Side-chain replacements in a nanobody against ribosomal protein S16

The target is 30S ribosomal protein S16 from Fokinia: MSLKIRLARTRGKPFRIVAADVRAPRDGKFKYNLGYYNPVLNCEPSDKFKIDLEKAEFLISQGAQVSKRVAKLMSLCTEKNIIKR

The starting binder is a 124-residue nanobody: QVQLVESGGGLVQPGGSLRLSCAASGFTSSTYSSGWFRQDPGKEREFVAALSAIGGYPAYADSVKGRFTISRDNAKNTLYLQMNNPKPEDTAVYYCARTKVGYNYRDPRYADYWGQGTQVTVSS

Backbone model:
């Protein structure tokens, strides 16, 4: 297992959500761009927060790790879909 | 109320087959990672197989790859484990579990709900 799904800094922009080699520096190369996260405010489905959940889940099925912050974002998006009633 | 109910366990001959079922209620199983773990007496639960929530991607422990197949019937809200060519070392209590999306579903410590378990015995 060599990939980790984590936040990556982007100069003057919201964080990217990326899959990168676990040994790569935080500002280094990554293999996949899975979305973005703006920590200002909510996790509404909007321009401020988006994750390619299907791609992320595929990578996890292949052994990718997930940072605590990205795991929280993923679960929040799923929980909002579940609380429909 | 979230519930997971396993069934289909029993005695099976080496080289035969057995299918386990896990009926889920109180949640839509396709919105969680769902999987199977197994446990020998006196040991910790070990990962067997799981399906991811959204994409339905399978993952297997190395010890069962090529022999076991995990699947889900969304209309019945039921997870299955097809056990082909079982071996005596597959004898265990099998548990169904779910895990929130984004968390390590191979690690039993992250499962938030468990079934009661079903015994599978592979005769030697």

The site is a largely helical surface of the target. The nanobody's CDR2 loop meets target L53, E54, E57 and F58, while CDR3 reaches I60, S61, A71, M74, T78 and E79. Residues are numbered sequentially along each chain, not by an antibody scheme.

Every structure and outcome here is a model's prediction, not a laboratory measurement. Each mutant carries one replacement in the nanobody and is compared with the working design, the best one so far.

1. Y57F changes a CDR2 tyrosine that packs against target E54, E57 and F58 and hydrogen-bonds to E54. The mutant ranks far higher and becomes the working design. F57 keeps the packing without the hydrogen bond. In CDR3, V101 gains a backbone hydrogen bond with target S75, and Y105 loses its bond to the S61 backbone. The ring seems to be what counts here, and the hydroxyl may cost more to strip of water than its bond repays.

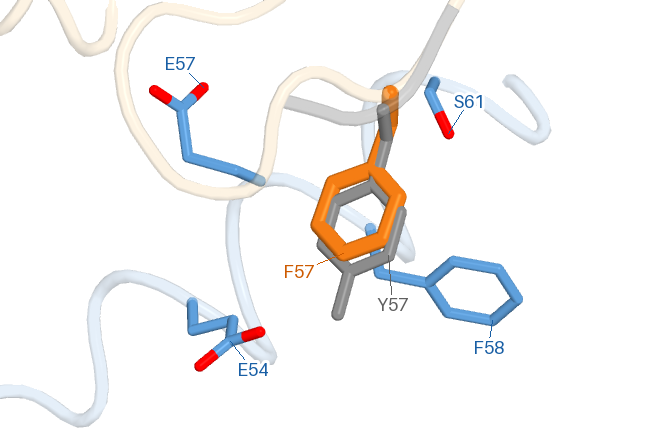
Y57F beside target E54, E57, F58 and S61, with the old side chain gray, the new one orange and target residues blue. Here and below, any dashes link polar atoms that lie close in one sampled model; the text counts only contacts that most of the models share.

2. I54R replaces a CDR2 isoleucine that lies against target L53, E54 and E57 and bonds to E57 through its backbone. Predicted binding is much weaker, and I54 stays. The mutant has no reliable pose from which to read contacts. One possibility is that this loop depends on the isoleucine's compact hydrophobic packing.

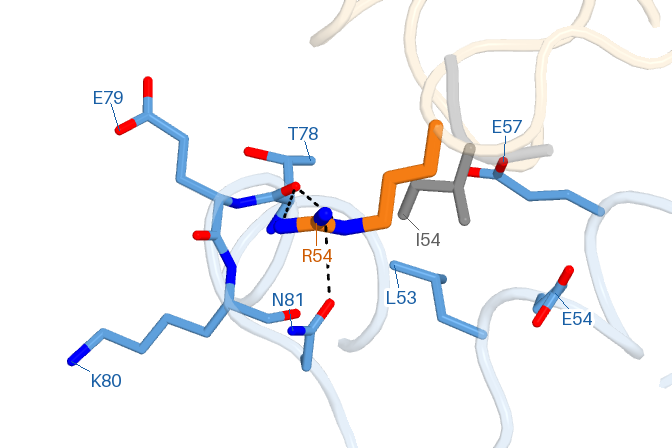
I54R with target L53, E54, E57 and T78 through N81.

3. F57H alters the ring resting on target E54, E57 and F58. This mutant ranks lower, so F57 is retained. H57 hydrogen-bonds to E54 but gives up the packing, and CDR3 loses its contacts with target I60. Both residues that bond to E54 from here, tyrosine and histidine, trail phenylalanine, which suggests that a nonpolar ring suits the spot.

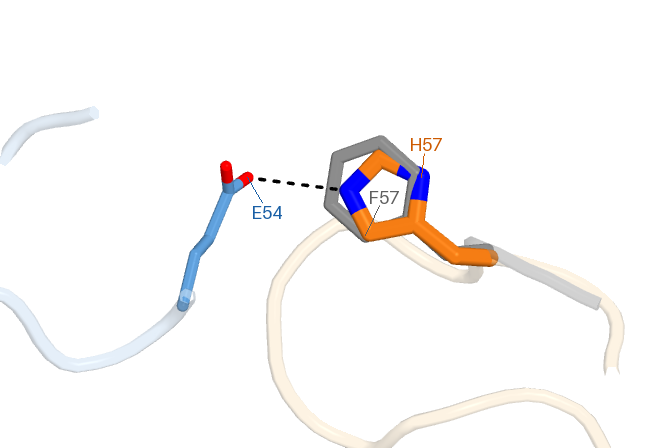
F57H near target E54, with the old binder superimposed on the new pose.

4. G102S adds a side chain to a CDR3 glycine that only grazes target V66, A71 and M74. The replacement is predicted to be strongly deleterious and is dropped. S102 packs against A71 and M74, but neighboring V101 loses its backbone bond with target S75, and I54 loses touch with E54. The loop may need glycine's small size or flexibility to sit properly.

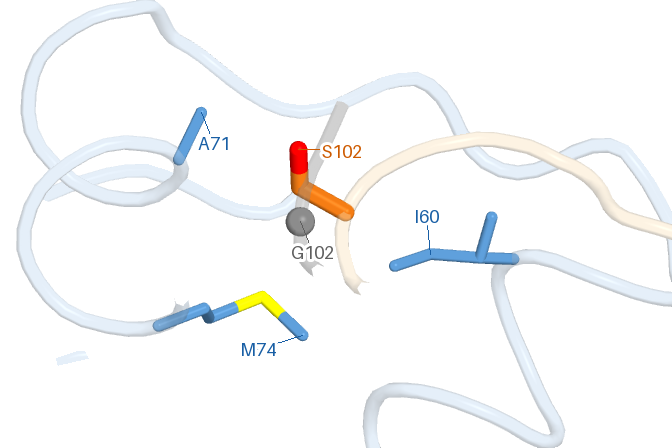
G102S with target I60, A71 and M74.

5. R106H exchanges the CDR3 arginine that hydrogen-bonds to the backbone of target I60 and S61. The mutant falls far below the working design and is set aside. It cannot be placed on the target with confidence. Histidine is shorter and mostly uncharged, so it probably cannot reach and satisfy the same backbone carbonyls.

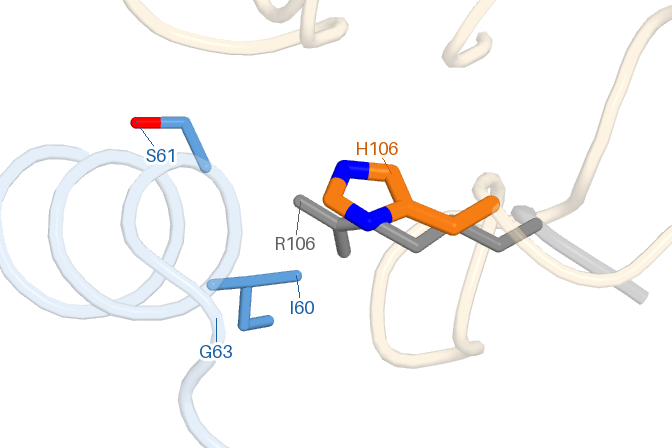
R106H with target I60, S61 and G63.

6. V101P acts on a CDR3 valine that packs against target M74 and T78 and shares a backbone hydrogen bond with S75. Predicted binding is far weaker, and valine remains. No dependable pose emerges. Proline lacks an amide hydrogen and restricts the backbone, either of which could disturb the loop.

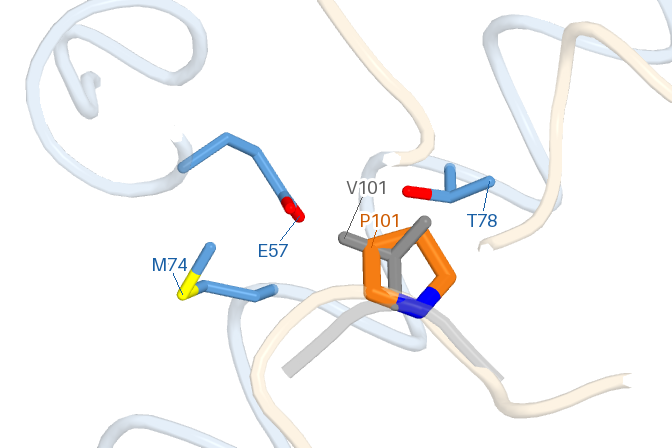
V101P with target E57, M74 and T78.

7. G55F puts a ring on a CDR2 glycine that just brushes target E54. The mutant ranks higher and takes over as the working design. F55 packs against L53 and E54, and its backbone bonds to E57. Nearby, binder S52 gains a hydrogen bond to E57 and I54 shifts from E54 toward T78, while V101 trades its backbone bond with S75 for packing. The ring likely covers surface that glycine leaves bare.

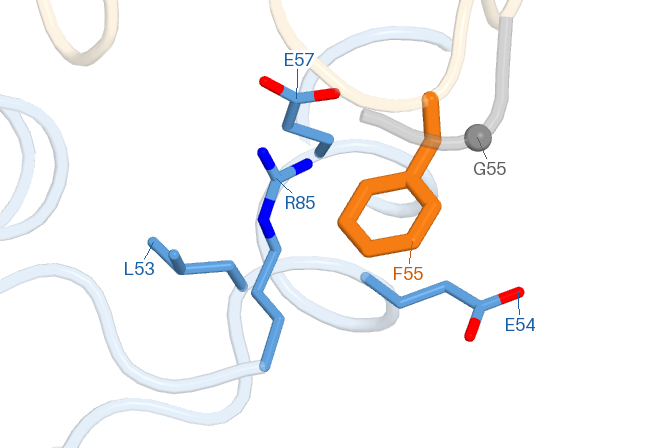
G55F with target L53, E54, E57 and R85.

8. V101T introduces a hydroxyl where valine now touches target M74, S75 and T78. The replacement is predicted to be neutral and is not adopted. T101 still packs against M74 and T78. Threonine has nearly valine's branched shape and, unlike proline, an ordinary backbone, so shape may matter more here than polarity.

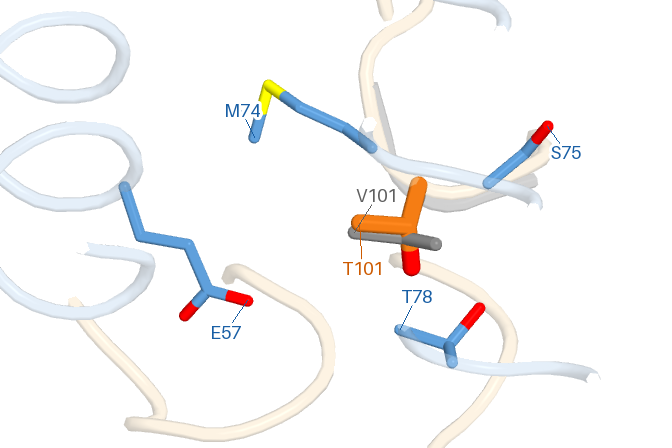
V101T with target E57, M74, S75 and T78.

9. I54R returns, this time beside F55, with the isoleucine touching target L53, E57 and T78 and bonding to E57 through its backbone. Predicted binding is stronger, and this mutant becomes the working design. R54 keeps the L53 packing and the backbone bond, and adds a salt bridge to target E79. Y105 also regains its bond to S61. Only F55 distinguishes this from mutant 2, so the ring may anchor the loop well enough to let arginine reach for E79. A replacement's value can depend on its neighbors.

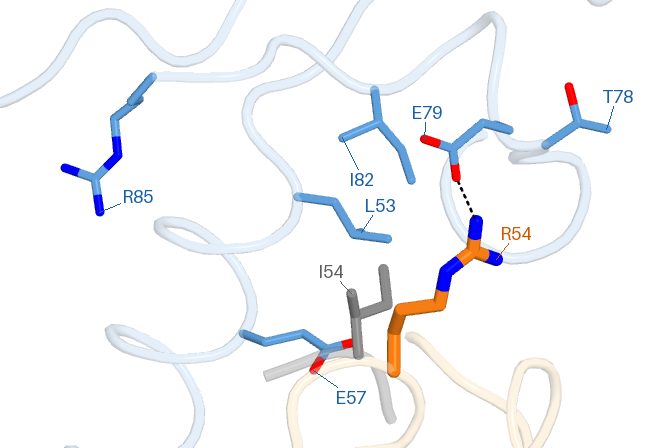
I54R with target L53, E57, T78, E79, I82 and R85.

10. K100N changes a CDR3 lysine that forms a salt bridge with target E79 in the starting design but has no stable target contact in the working one. The mutant ranks far lower, so K100 is kept. N100 makes only glancing contact with target S75, while R54 loses both its L53 packing and its salt bridge. The lysine may act indirectly, through loop shape or its charge near an acidic surface.

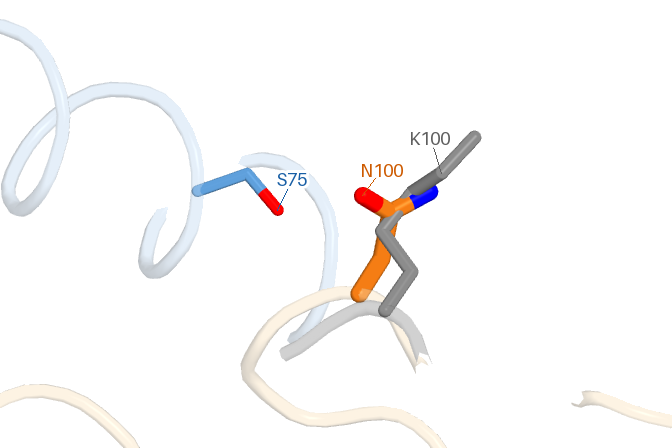
K100N near target S75.

11. F55L substitutes an aliphatic side chain for the ring that packs against target L53, E54 and E57. The change is predicted to be highly deleterious and is discarded. L55 touches the same residues and keeps the backbone bond to E57. Elsewhere, R54 gains a bond to the target C77 backbone and Y105 loses its bond to S61. These contacts hardly explain so large a drop, though a flat ring may fit better than a branched chain.

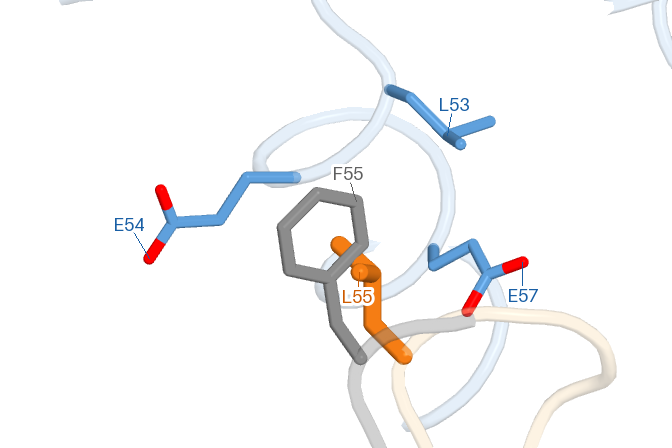
F55L with target L53, E54 and E57.

12. F55N places a small polar amide at the same position, where the ring covers target L53, E54 and E57. Predicted binding weakens sharply, and F55 stays. The pose is too uncertain to interpret. Asparagine offers neither the ring's area nor its nonpolar face, and leucine's result suggests that hydrophobicity alone is not enough either.

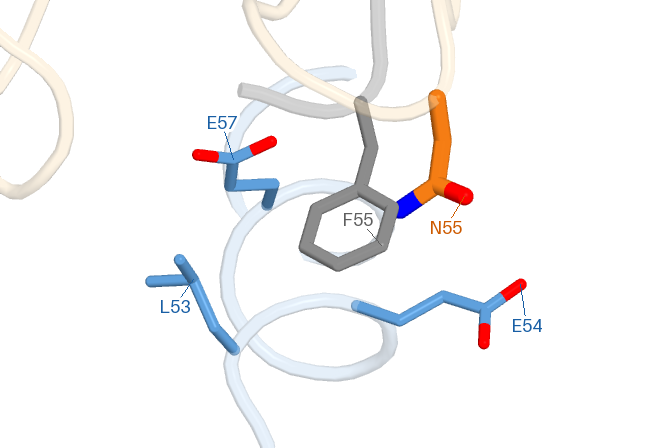
F55N with target L53, E54 and E57.

13. Y103M replaces the CDR3 tyrosine that leans on target A71. This mutant ranks lower and is not carried forward. M103 finds no lasting contact, and R54 loses its salt bridge with E79. A rigid ring probably rests against the small alanine more steadily than a flexible chain does.

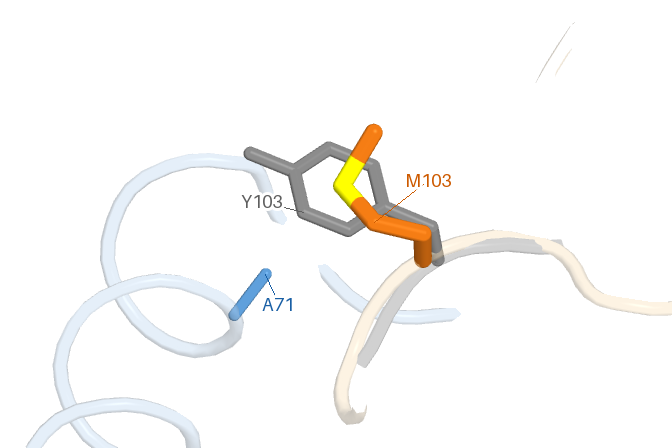
Y103M near target A71.

14. R106K keeps the positive charge of the arginine that bonds to the backbone of target I60 and S61. Predicted binding is weaker, leaving R106 in place. K106 holds no consistent contact with the target. Taken with the histidine mutant, this suggests that charge helps but that the site prefers arginine's long reach and multiple hydrogen-bond donors.

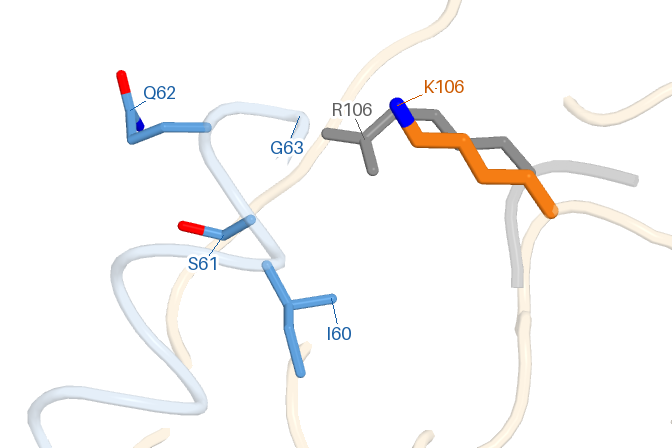
R106K with target I60, S61, Q62 and G63.

15. F55Y adds a hydroxyl to the ring lying on target L53, E54 and E57. The replacement is predicted to be deleterious, and the working design is unchanged. Y55 preserves the local contacts, but neighboring R54 loses its salt bridge with E79. Tyrosine costs less than leucine or asparagine, consistent with a preference for an aromatic ring, although the hydroxyl may nudge the loop out of position.

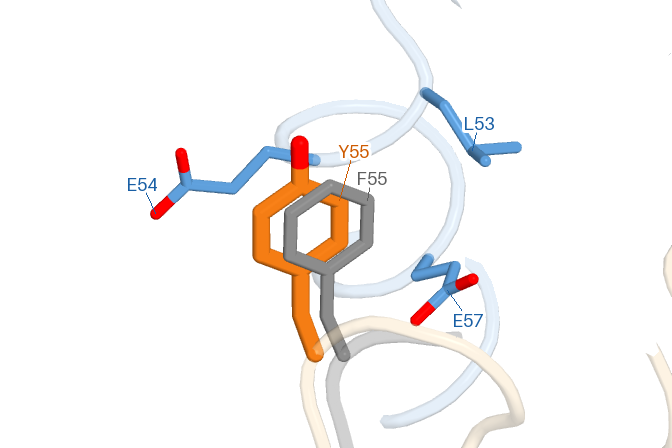
F55Y with target L53, E54 and E57.

16. A53R lengthens a CDR2 alanine that has only marginal contact with target E57. The mutant ranks below the working design, so A53 is retained. R53 hydrogen-bonds to the backbone of target M74, and no other contact is lost. The contacts leave the decline unexplained, though confining a long, charged side chain may cost more than the bond returns.

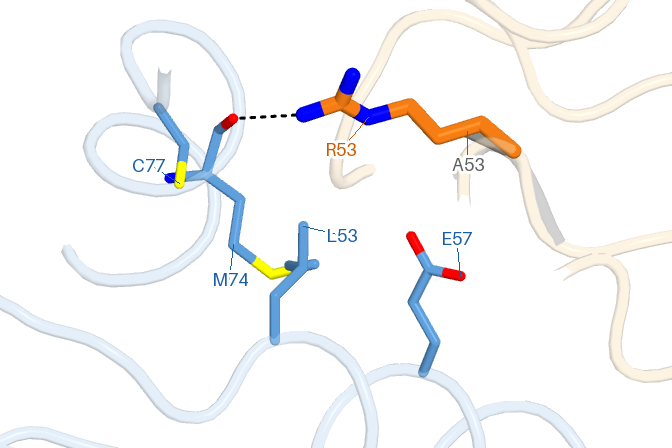
A53R with target L53, E57, M74 and C77.

The best design overall is mutant 9, which combines Y57F, G55F and I54R and ranks far above the start, with a confidently predicted interface: QVQLVESGGGLVQPGGSLRLSCAASGFTSSTYSSGWFRQDPGKEREFVAALSARFGFPAYADSVKGRFTISRDNAKNTLYLQMNNPKPEDTAVYYCARTKVGYNYRDPRYADYWGQGTQVTVSS

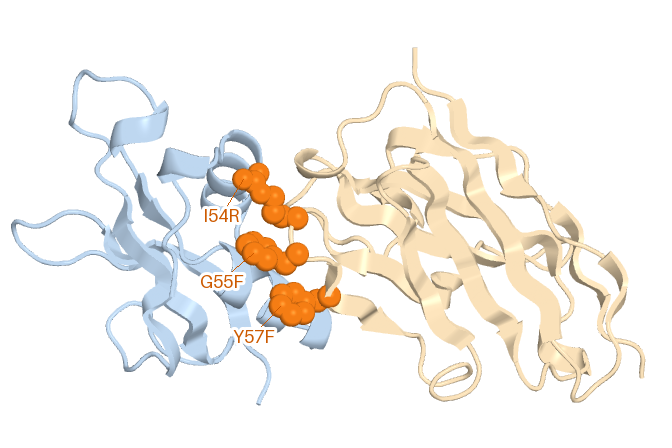
The final complex, with the target pale blue, the binder pale orange and the side chains that differ from the start as orange spheres.

Against this target, the predictions favor a CDR2 with phenylalanine at binder positions 55 and 57, covering target L53, F58 and the stems of E54 and E57. Target E57 also takes hydrogen bonds from S52 and the loop's backbone. Arginine at binder position 54 reaches target E79, but is favored only with F55 beside it.

In CDR3, they favor lysine at 100, valine or threonine at 101 against target M74, glycine at 102 and tyrosine at 103 against A71. Y105 and R106 hold the backbone around target I60 and S61, and neither lysine nor histidine stands in for that arginine.

The predictions argue against polar groups on the two CDR2 rings, a non-aromatic residue at 55, arginine at 53 and proline at 101. They also caution against adding a contact for its own sake, or removing a residue because it appears to touch nothing.